Client: My target is a helix-turn-helix transcriptional regulator from Pseudomonadota, and the site spans a helical surface and nearby loops.

The target sequence is: MSWDTLCESVCPIARSLSIVGDRWTLLIMREISLGVRRFDDIQAQTEMSSFLLSTRLKALEKEGVLERRLYCERPKRFEYFATGKGKELDAVLLALRSWGMRWGGFDPLDDPAVKLISKRTGEEITAEWSPAPQDMPFTFNAVESTLSEKFIAEREARNSQFRADKRSAKTANPVKE

The starting minibinder is: SDKMTKEDLKEFLSEKFELAEEFTSEVKELLKEAAKAGNKGRVKNILSDYKDFLEDFVEDVTDVVKDYIEQNADD

Predicted starting complex, target first:
């Protein structure tokens, strides 16, 4: 069965993977959940090519997972936001986080990359955390998020590398006056 | 103020043309790879994505230039 026919499967997992089953879509959704909204900022953190990011964002809009919102009218500039459908992927991201924390080789004494605190209970969302009925459906709006120092440094390094790569491209092909 | 400056226009156009150059460069490489592999379905999908991108690009450039001209034509 080819990847393109997953959208026709009777299996809901297969259908979900037809939308999110590439290497990039859930990383894009992670960035959106962290408040990253603009094309270049998403590109810096995912390290996606311009072609791949443009086509994935357009596909996610078409699927109703993301929407664009105008933030500047002159010139028109847009930011990306998760829709209600897109926010339901927060529970998938949480499950991946928990699985990754258990099996990703992390020191259990280290802070997680993103520390999550329930707004309802004040408790930390650990890898072993289970939602109560009133926590369902889970979205990241229900938690306070704090990035670890290591994750902040990793993200800053990616931003710096992205900006450096942009400068190198401009120096190699300077715009004449 | 709400008025788009000449510098705002230049910056927006520079950003759009830079993205178009990057996108076009990658389309060329992806088409070479797909054609070498004889993958006609992939060639079709790449060209469809490129068409959609170019339509959006032309619309964005047209809109911003039209807005700038109209803004300044009123006085």
């Amino acid at each position: 069965m080819s990847w393109d026919t997953l959208c026709e499967s009777v299996c809901p997992i297969a259908r979900s993977l037809s939308i999110v089953g590439d290497r990039w879509t859930l990383l894009i959704m992670r960035e959106i959940s962290l408040g990253v909204r603009r094309f270049d900022d998403i590109q810096a953190q995912t390290e996606m090519s311009s072609f791949l990011l443009s086509t994935r964002l357009k596909a996610l809009e078409k699927e109703g997972v993301l929407e664009r919102r105008l933030y500047c009218e002159r010139p028109k500039r847009f930011e990306y936001f998760a829709t209600g459908k897109g926010k339901e992927l927060d529970a998938v991201l949480l499950a991946l986080r928990s699985w990754g924390m258990r099996w990703g080789g992390f020191d259990p004494l280290d802070d997680p990359a993103v520390k999550l605190i329930s707004k309802r209970t004040g408790e930390e969302i650990t890898a072993e955390w289970s939602p109560a009925p009133q926590d369902m459906p889970f979205t990241f709006n229900a938690v306070e998020s704090t990035l670890s120092e290591k994750f902040i440094a990793e993200r800053e390094a990616r931003n710096s590398q992205f900006r450096a790569d942009k400068r190198s491209a401009k120096t190699a092909n300077p715009v004449k006056e | 103020s709400d008025k788009m400056t000449k510098e705002d226009l230049k910056e927006f156009l520079s950003e759009k043309f830079e993205l178009a150059e990057e996108f076009t460069s990658e389309v060329k490489e992806l088409l070479k790879e797909a054609a070498k592999a004889g993958n006609k379905g992939r060639v079709k999908n790449i060209l469809s994505d490129y068409k959609d991108f170019l339509e959006d690009f032309v619309e964005d450039v047209t809109d911003v230039v039209k807005d700038y001209i109209e803004q300044n034509a009123d006085d």

Consultant: The binder's two helices cover the target's Phe51 and Pro75, while its acidic side chains pair with nearby lysines and an arginine. All structures and effects on binding here are computed, not measured. Each candidate is compared with the parent sequence, meaning the best design so far.

Client: What about tyrosine in place of Asp56, which forms a salt bridge from the binder's second helix to the target's Lys58?

Consultant: That is predicted to impair binding. No reliable pose emerges, but tyrosine cannot supply the negative charge that probably suits this lysine.

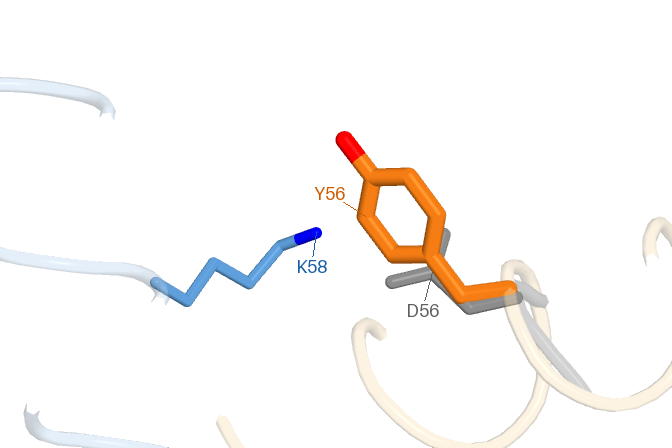
Tyrosine (orange) in place of Asp56 (gray) near the target's Lys58 (blue), with the candidate laid onto the parent's pose. The close-ups each come from a single predicted structure, whose polar contacts are dashed; the description keeps to bonds found in a majority of the models.

Client: In the binder's first helix, Phe12 rests against the target's Pro75 and Arg77. What does aspartate in its place do?

Consultant: Predicted binding is weaker, and the binder's placement is uncertain. A short, charged side chain likely covers the proline less well than an aromatic ring.

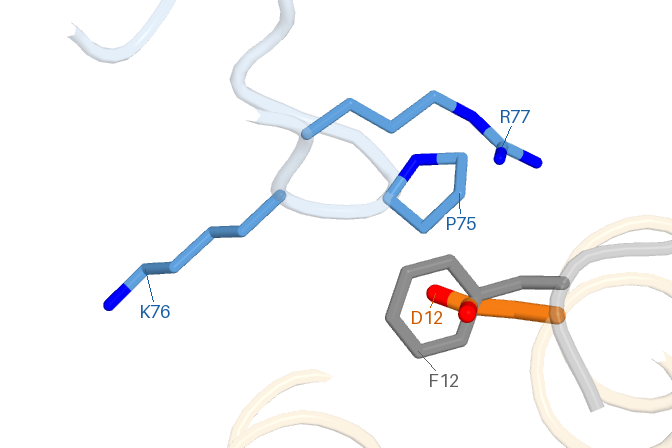
Aspartate in place of Phe12, with the target's Pro75, Lys76 and Arg77.

Client: And glutamate in place of that same Phe12?

Consultant: It too is predicted to impair binding, with no dependable pose. Extra reach and a charge opposite to the arginine's apparently cannot replace the ring.

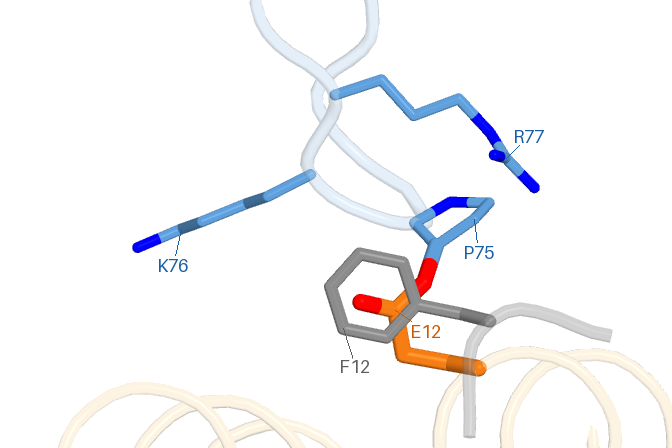
Glutamate in place of Phe12, with the target's Pro75, Lys76 and Arg77.

Client: Val64, in the binder's second helix, also lies against the target's Pro75. How does methionine in its place fare?

Consultant: Predicted binding weakens. The complex is too uncertain to read contacts from, though the longer side chain may crowd the target's loop.

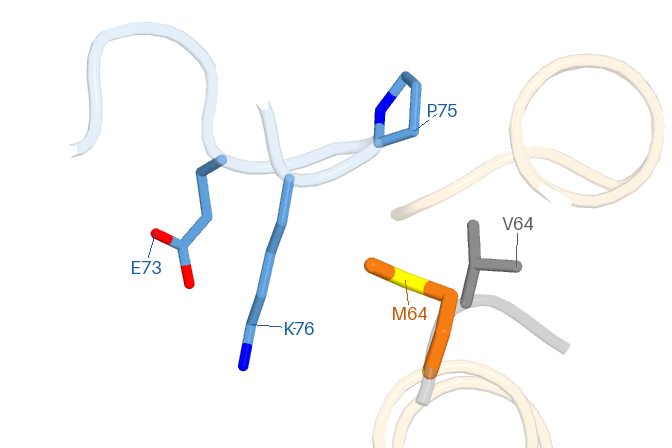
Methionine in place of Val64, with the target's Glu73, Pro75 and Lys76.

Client: What about leucine in place of Asp67, which only grazes the target's Arg74 from that same helix?

Consultant: The change is predicted to impair binding and leaves no trustworthy pose. So faint a contact explains little, although the acid may help near a positively charged loop.

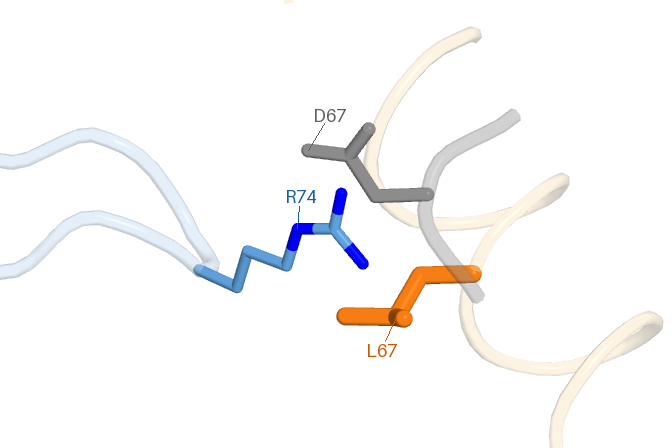
Leucine in place of Asp67, with the target's Arg74.

Client: And alanine in place of Val64, against the target's Pro75?

Consultant: Predicted binding is stronger, so this becomes the parent sequence. Alanine only brushes the proline. Together with the methionine result, that suggests less bulk lets the helix settle beside the loop.

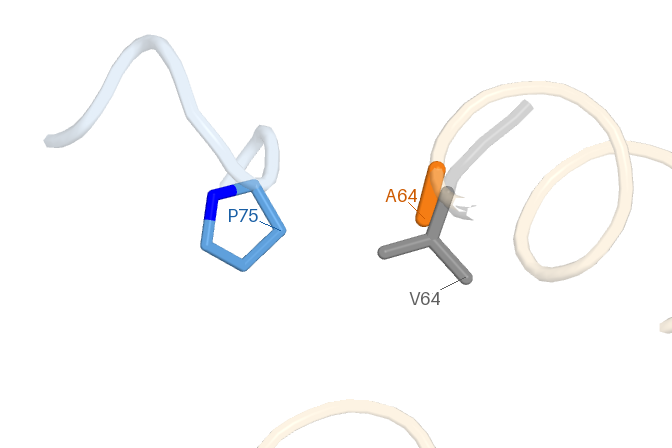
Alanine in place of Val64, with the target's Pro75.

Client: Glu22, in the binder's first helix, hydrogen-bonds to the target's Ser50 and forms a salt bridge with its Lys166. What does threonine in its place do?

Consultant: It is predicted to improve binding greatly, and joins Ala64 in the parent sequence. Threonine sits against Ser50, which the binder's Phe23 now also meets. The binder's Glu18 gains a salt bridge to the target's Lys170, while the binder's Glu26 loses a hydrogen bond to the target's Ser49. A closer fit around Ser50 probably outweighs the lost polar contacts.

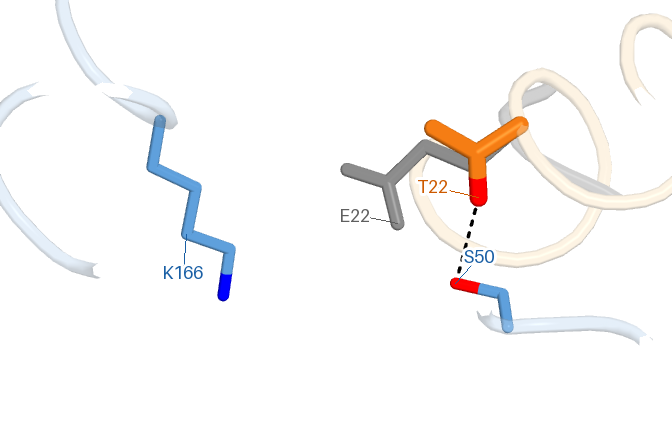
Threonine in place of Glu22, with the target's Ser50 and Lys166.

Client: What about arginine in place of Phe53, a second-helix residue that scarcely reaches the target's Ser54?

Consultant: Predicted binding is much weaker. The binder adopts a different pose, with the arginine just brushing the target's Ser168. The ring may support packing between the binder's helices, a role that a charged side chain would fill poorly.

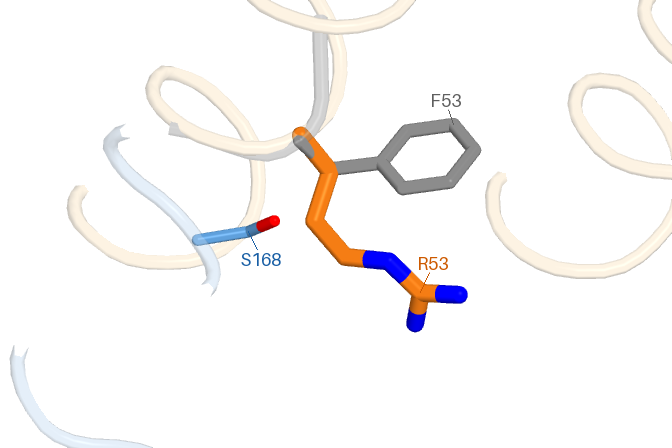
Arginine in place of Phe53 near the target's Ser168, with the parent binder laid onto the new pose.

Client: The binder's Phe23, in the first helix, contacts the target's Ser50, Phe51 and Ser54. How does tryptophan in its place fare?

Consultant: It is predicted to impair binding severely. No convincing pose results, and the larger ring may simply not fit.

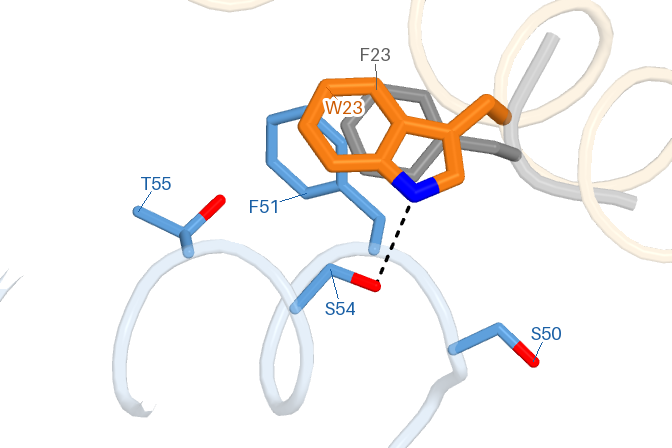
Tryptophan in place of Phe23, with the target's Ser50, Phe51, Ser54 and Thr55.

Client: What about phenylalanine in place of Glu15, the first-helix residue that forms a salt bridge with the target's Arg77?

Consultant: Predicted binding is far weaker. The ring meets the target's Phe39 and Asp40, the binder's Glu11 takes over the bridge, and the binder's Glu26 regains its hydrogen bond to the target's Ser49. These apparently do not make up for the original charge pair.

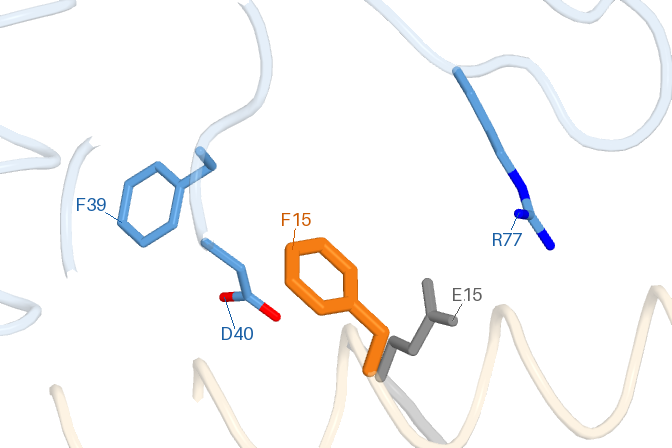
Phenylalanine in place of Glu15, with the target's Phe39, Asp40 and Arg77.

Client: And proline in place of Phe23, against the target's Ser50, Phe51 and Ser54?

Consultant: That is predicted to impair binding greatly. Proline touches the target's Phe51, as the binder's Tyr50 and Phe53 now do. The binder's Glu26 gains a hydrogen bond to the target's Ser49 but loses its packing there and its bond to the Ser50 backbone. The bridge from the binder's Glu18 to the target's Lys170 also goes. Proline likely distorts the helix, displacing its neighbours.

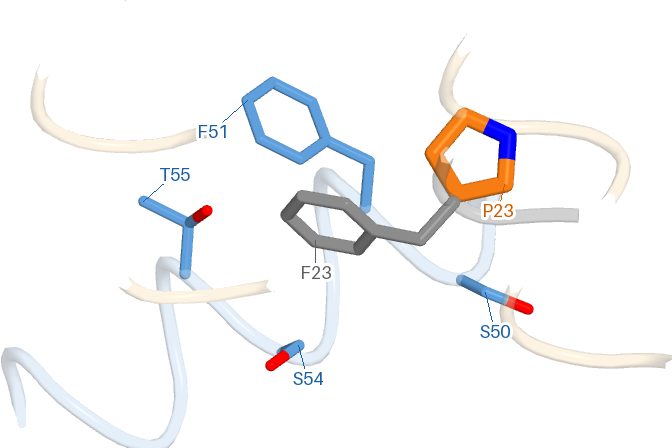
Proline in place of Phe23, with the target's Ser50, Phe51, Ser54 and Thr55.

Client: Leu30, further along the binder's first helix, leans on the target's Phe51. What does valine in its place do?

Consultant: Predicted binding is much weaker. Valine still touches Phe51, and the binder's Gln71 gains a hydrogen bond to the target's Arg74, so the contacts do not explain the loss. Valine's shorter reach or lower helix preference may matter.

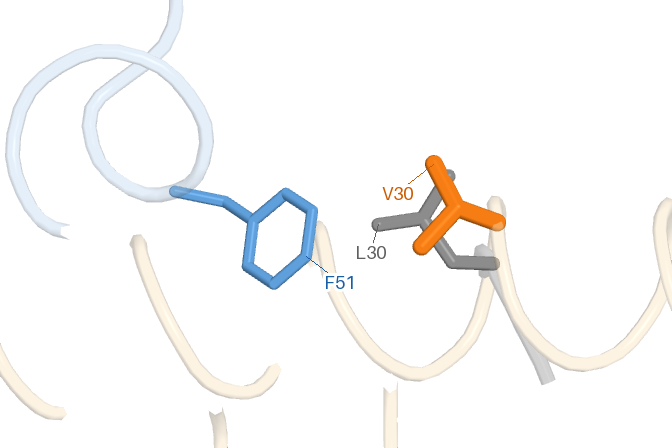
Valine in place of Leu30, with the target's Phe51.

Client: What about histidine in place of Phe12, beside the target's Pro75 and Arg77?

Consultant: It is predicted to impair binding. Histidine keeps the proline contact but loses the arginine. As with both acids, a more polar side chain seems a poor substitute here.

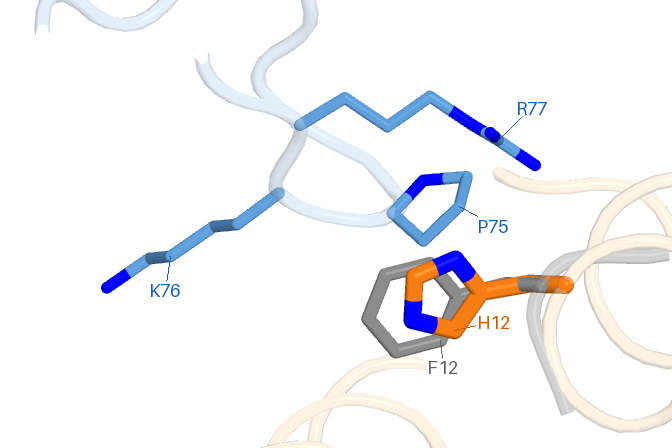
Histidine in place of Phe12, with the target's Pro75, Lys76 and Arg77.

Client: The binder's first-helix Glu26 lies along the target's Ser49, Ser50 and Phe51, hydrogen-bonding to the backbone of Ser50 and Phe51. How does glycine in its place fare?

Consultant: Predicted binding is far weaker. Glycine hardly reaches Phe51. The binder also loses contacts from Glu18, Phe23 and Asp49 to the target's Lys170, Ser50 and Phe51, respectively. The change probably removes an anchor and loosens the helix.

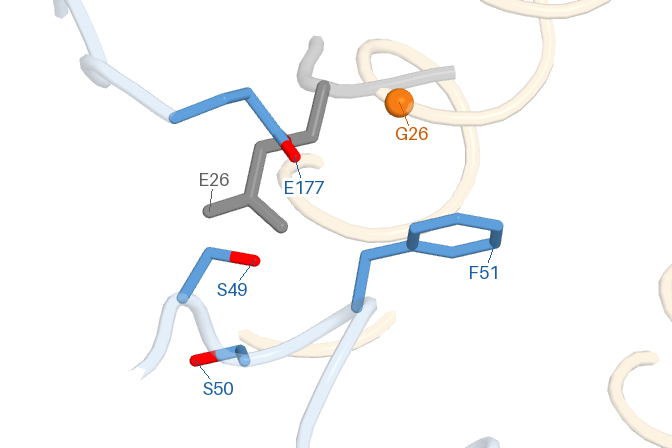
Glycine in place of Glu26, with the target's Ser49, Ser50 and Phe51.

Client: And valine in place of Phe23, against the target's Ser50, Phe51 and Ser54?

Consultant: That is predicted to improve binding, and it enters the parent sequence. Valine keeps the Ser50 and Phe51 contacts while giving up Ser54. Given tryptophan and proline, this spot seems to prefer a compact nonpolar residue that keeps the helix intact.

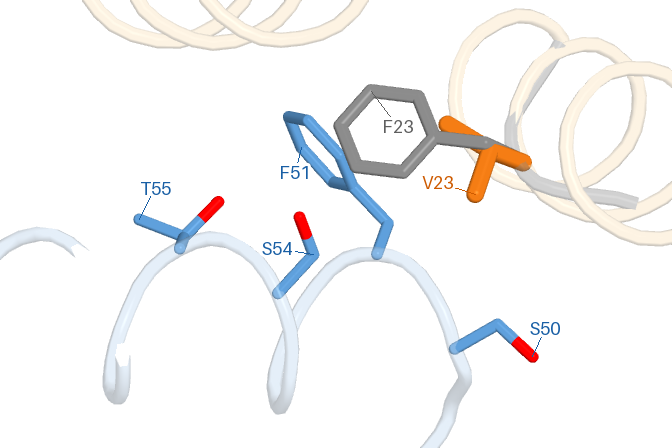
Valine in place of Phe23, with the target's Ser50, Phe51, Ser54 and Thr55.

Client: Which candidate is best overall?

Consultant: The one carrying Thr22, Val23 and Ala64. Its predicted binding is far stronger than the starting binder's, and its interface is modelled with confidence.

Its sequence is: SDKMTKEDLKEFLSEKFELAETVTSEVKELLKEAAKAGNKGRVKNILSDYKDFLEDFVEDVTDAVKDYIEQNADD

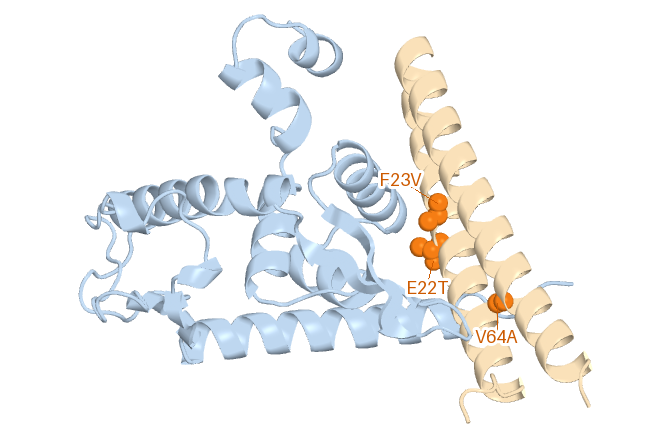
The final complex, with the target pale blue, the binder pale orange and side chains that differ from the start as orange spheres.

Client: What does this target want from a binder?

Consultant: The predictions favor nonpolar cover for the target's Phe51, supplied by the binder's Val23, Val27, Leu30, Ile46 and Tyr50, with Glu26 holding the adjacent target backbone. They favor the binder's Phe12 against the target's Pro75, and acids at binder positions 15 and 56 facing the target's Arg77 and Lys58. Compact residues suit binder positions 22, 23 and 64, while Phe53 and Asp67 are worth keeping.

They argue against polar replacements at binder position 12, extra bulk at 23 or 64, shortening Leu30 to valine, arginine at 53, and proline or glycine in the middle of the first helix's binding face.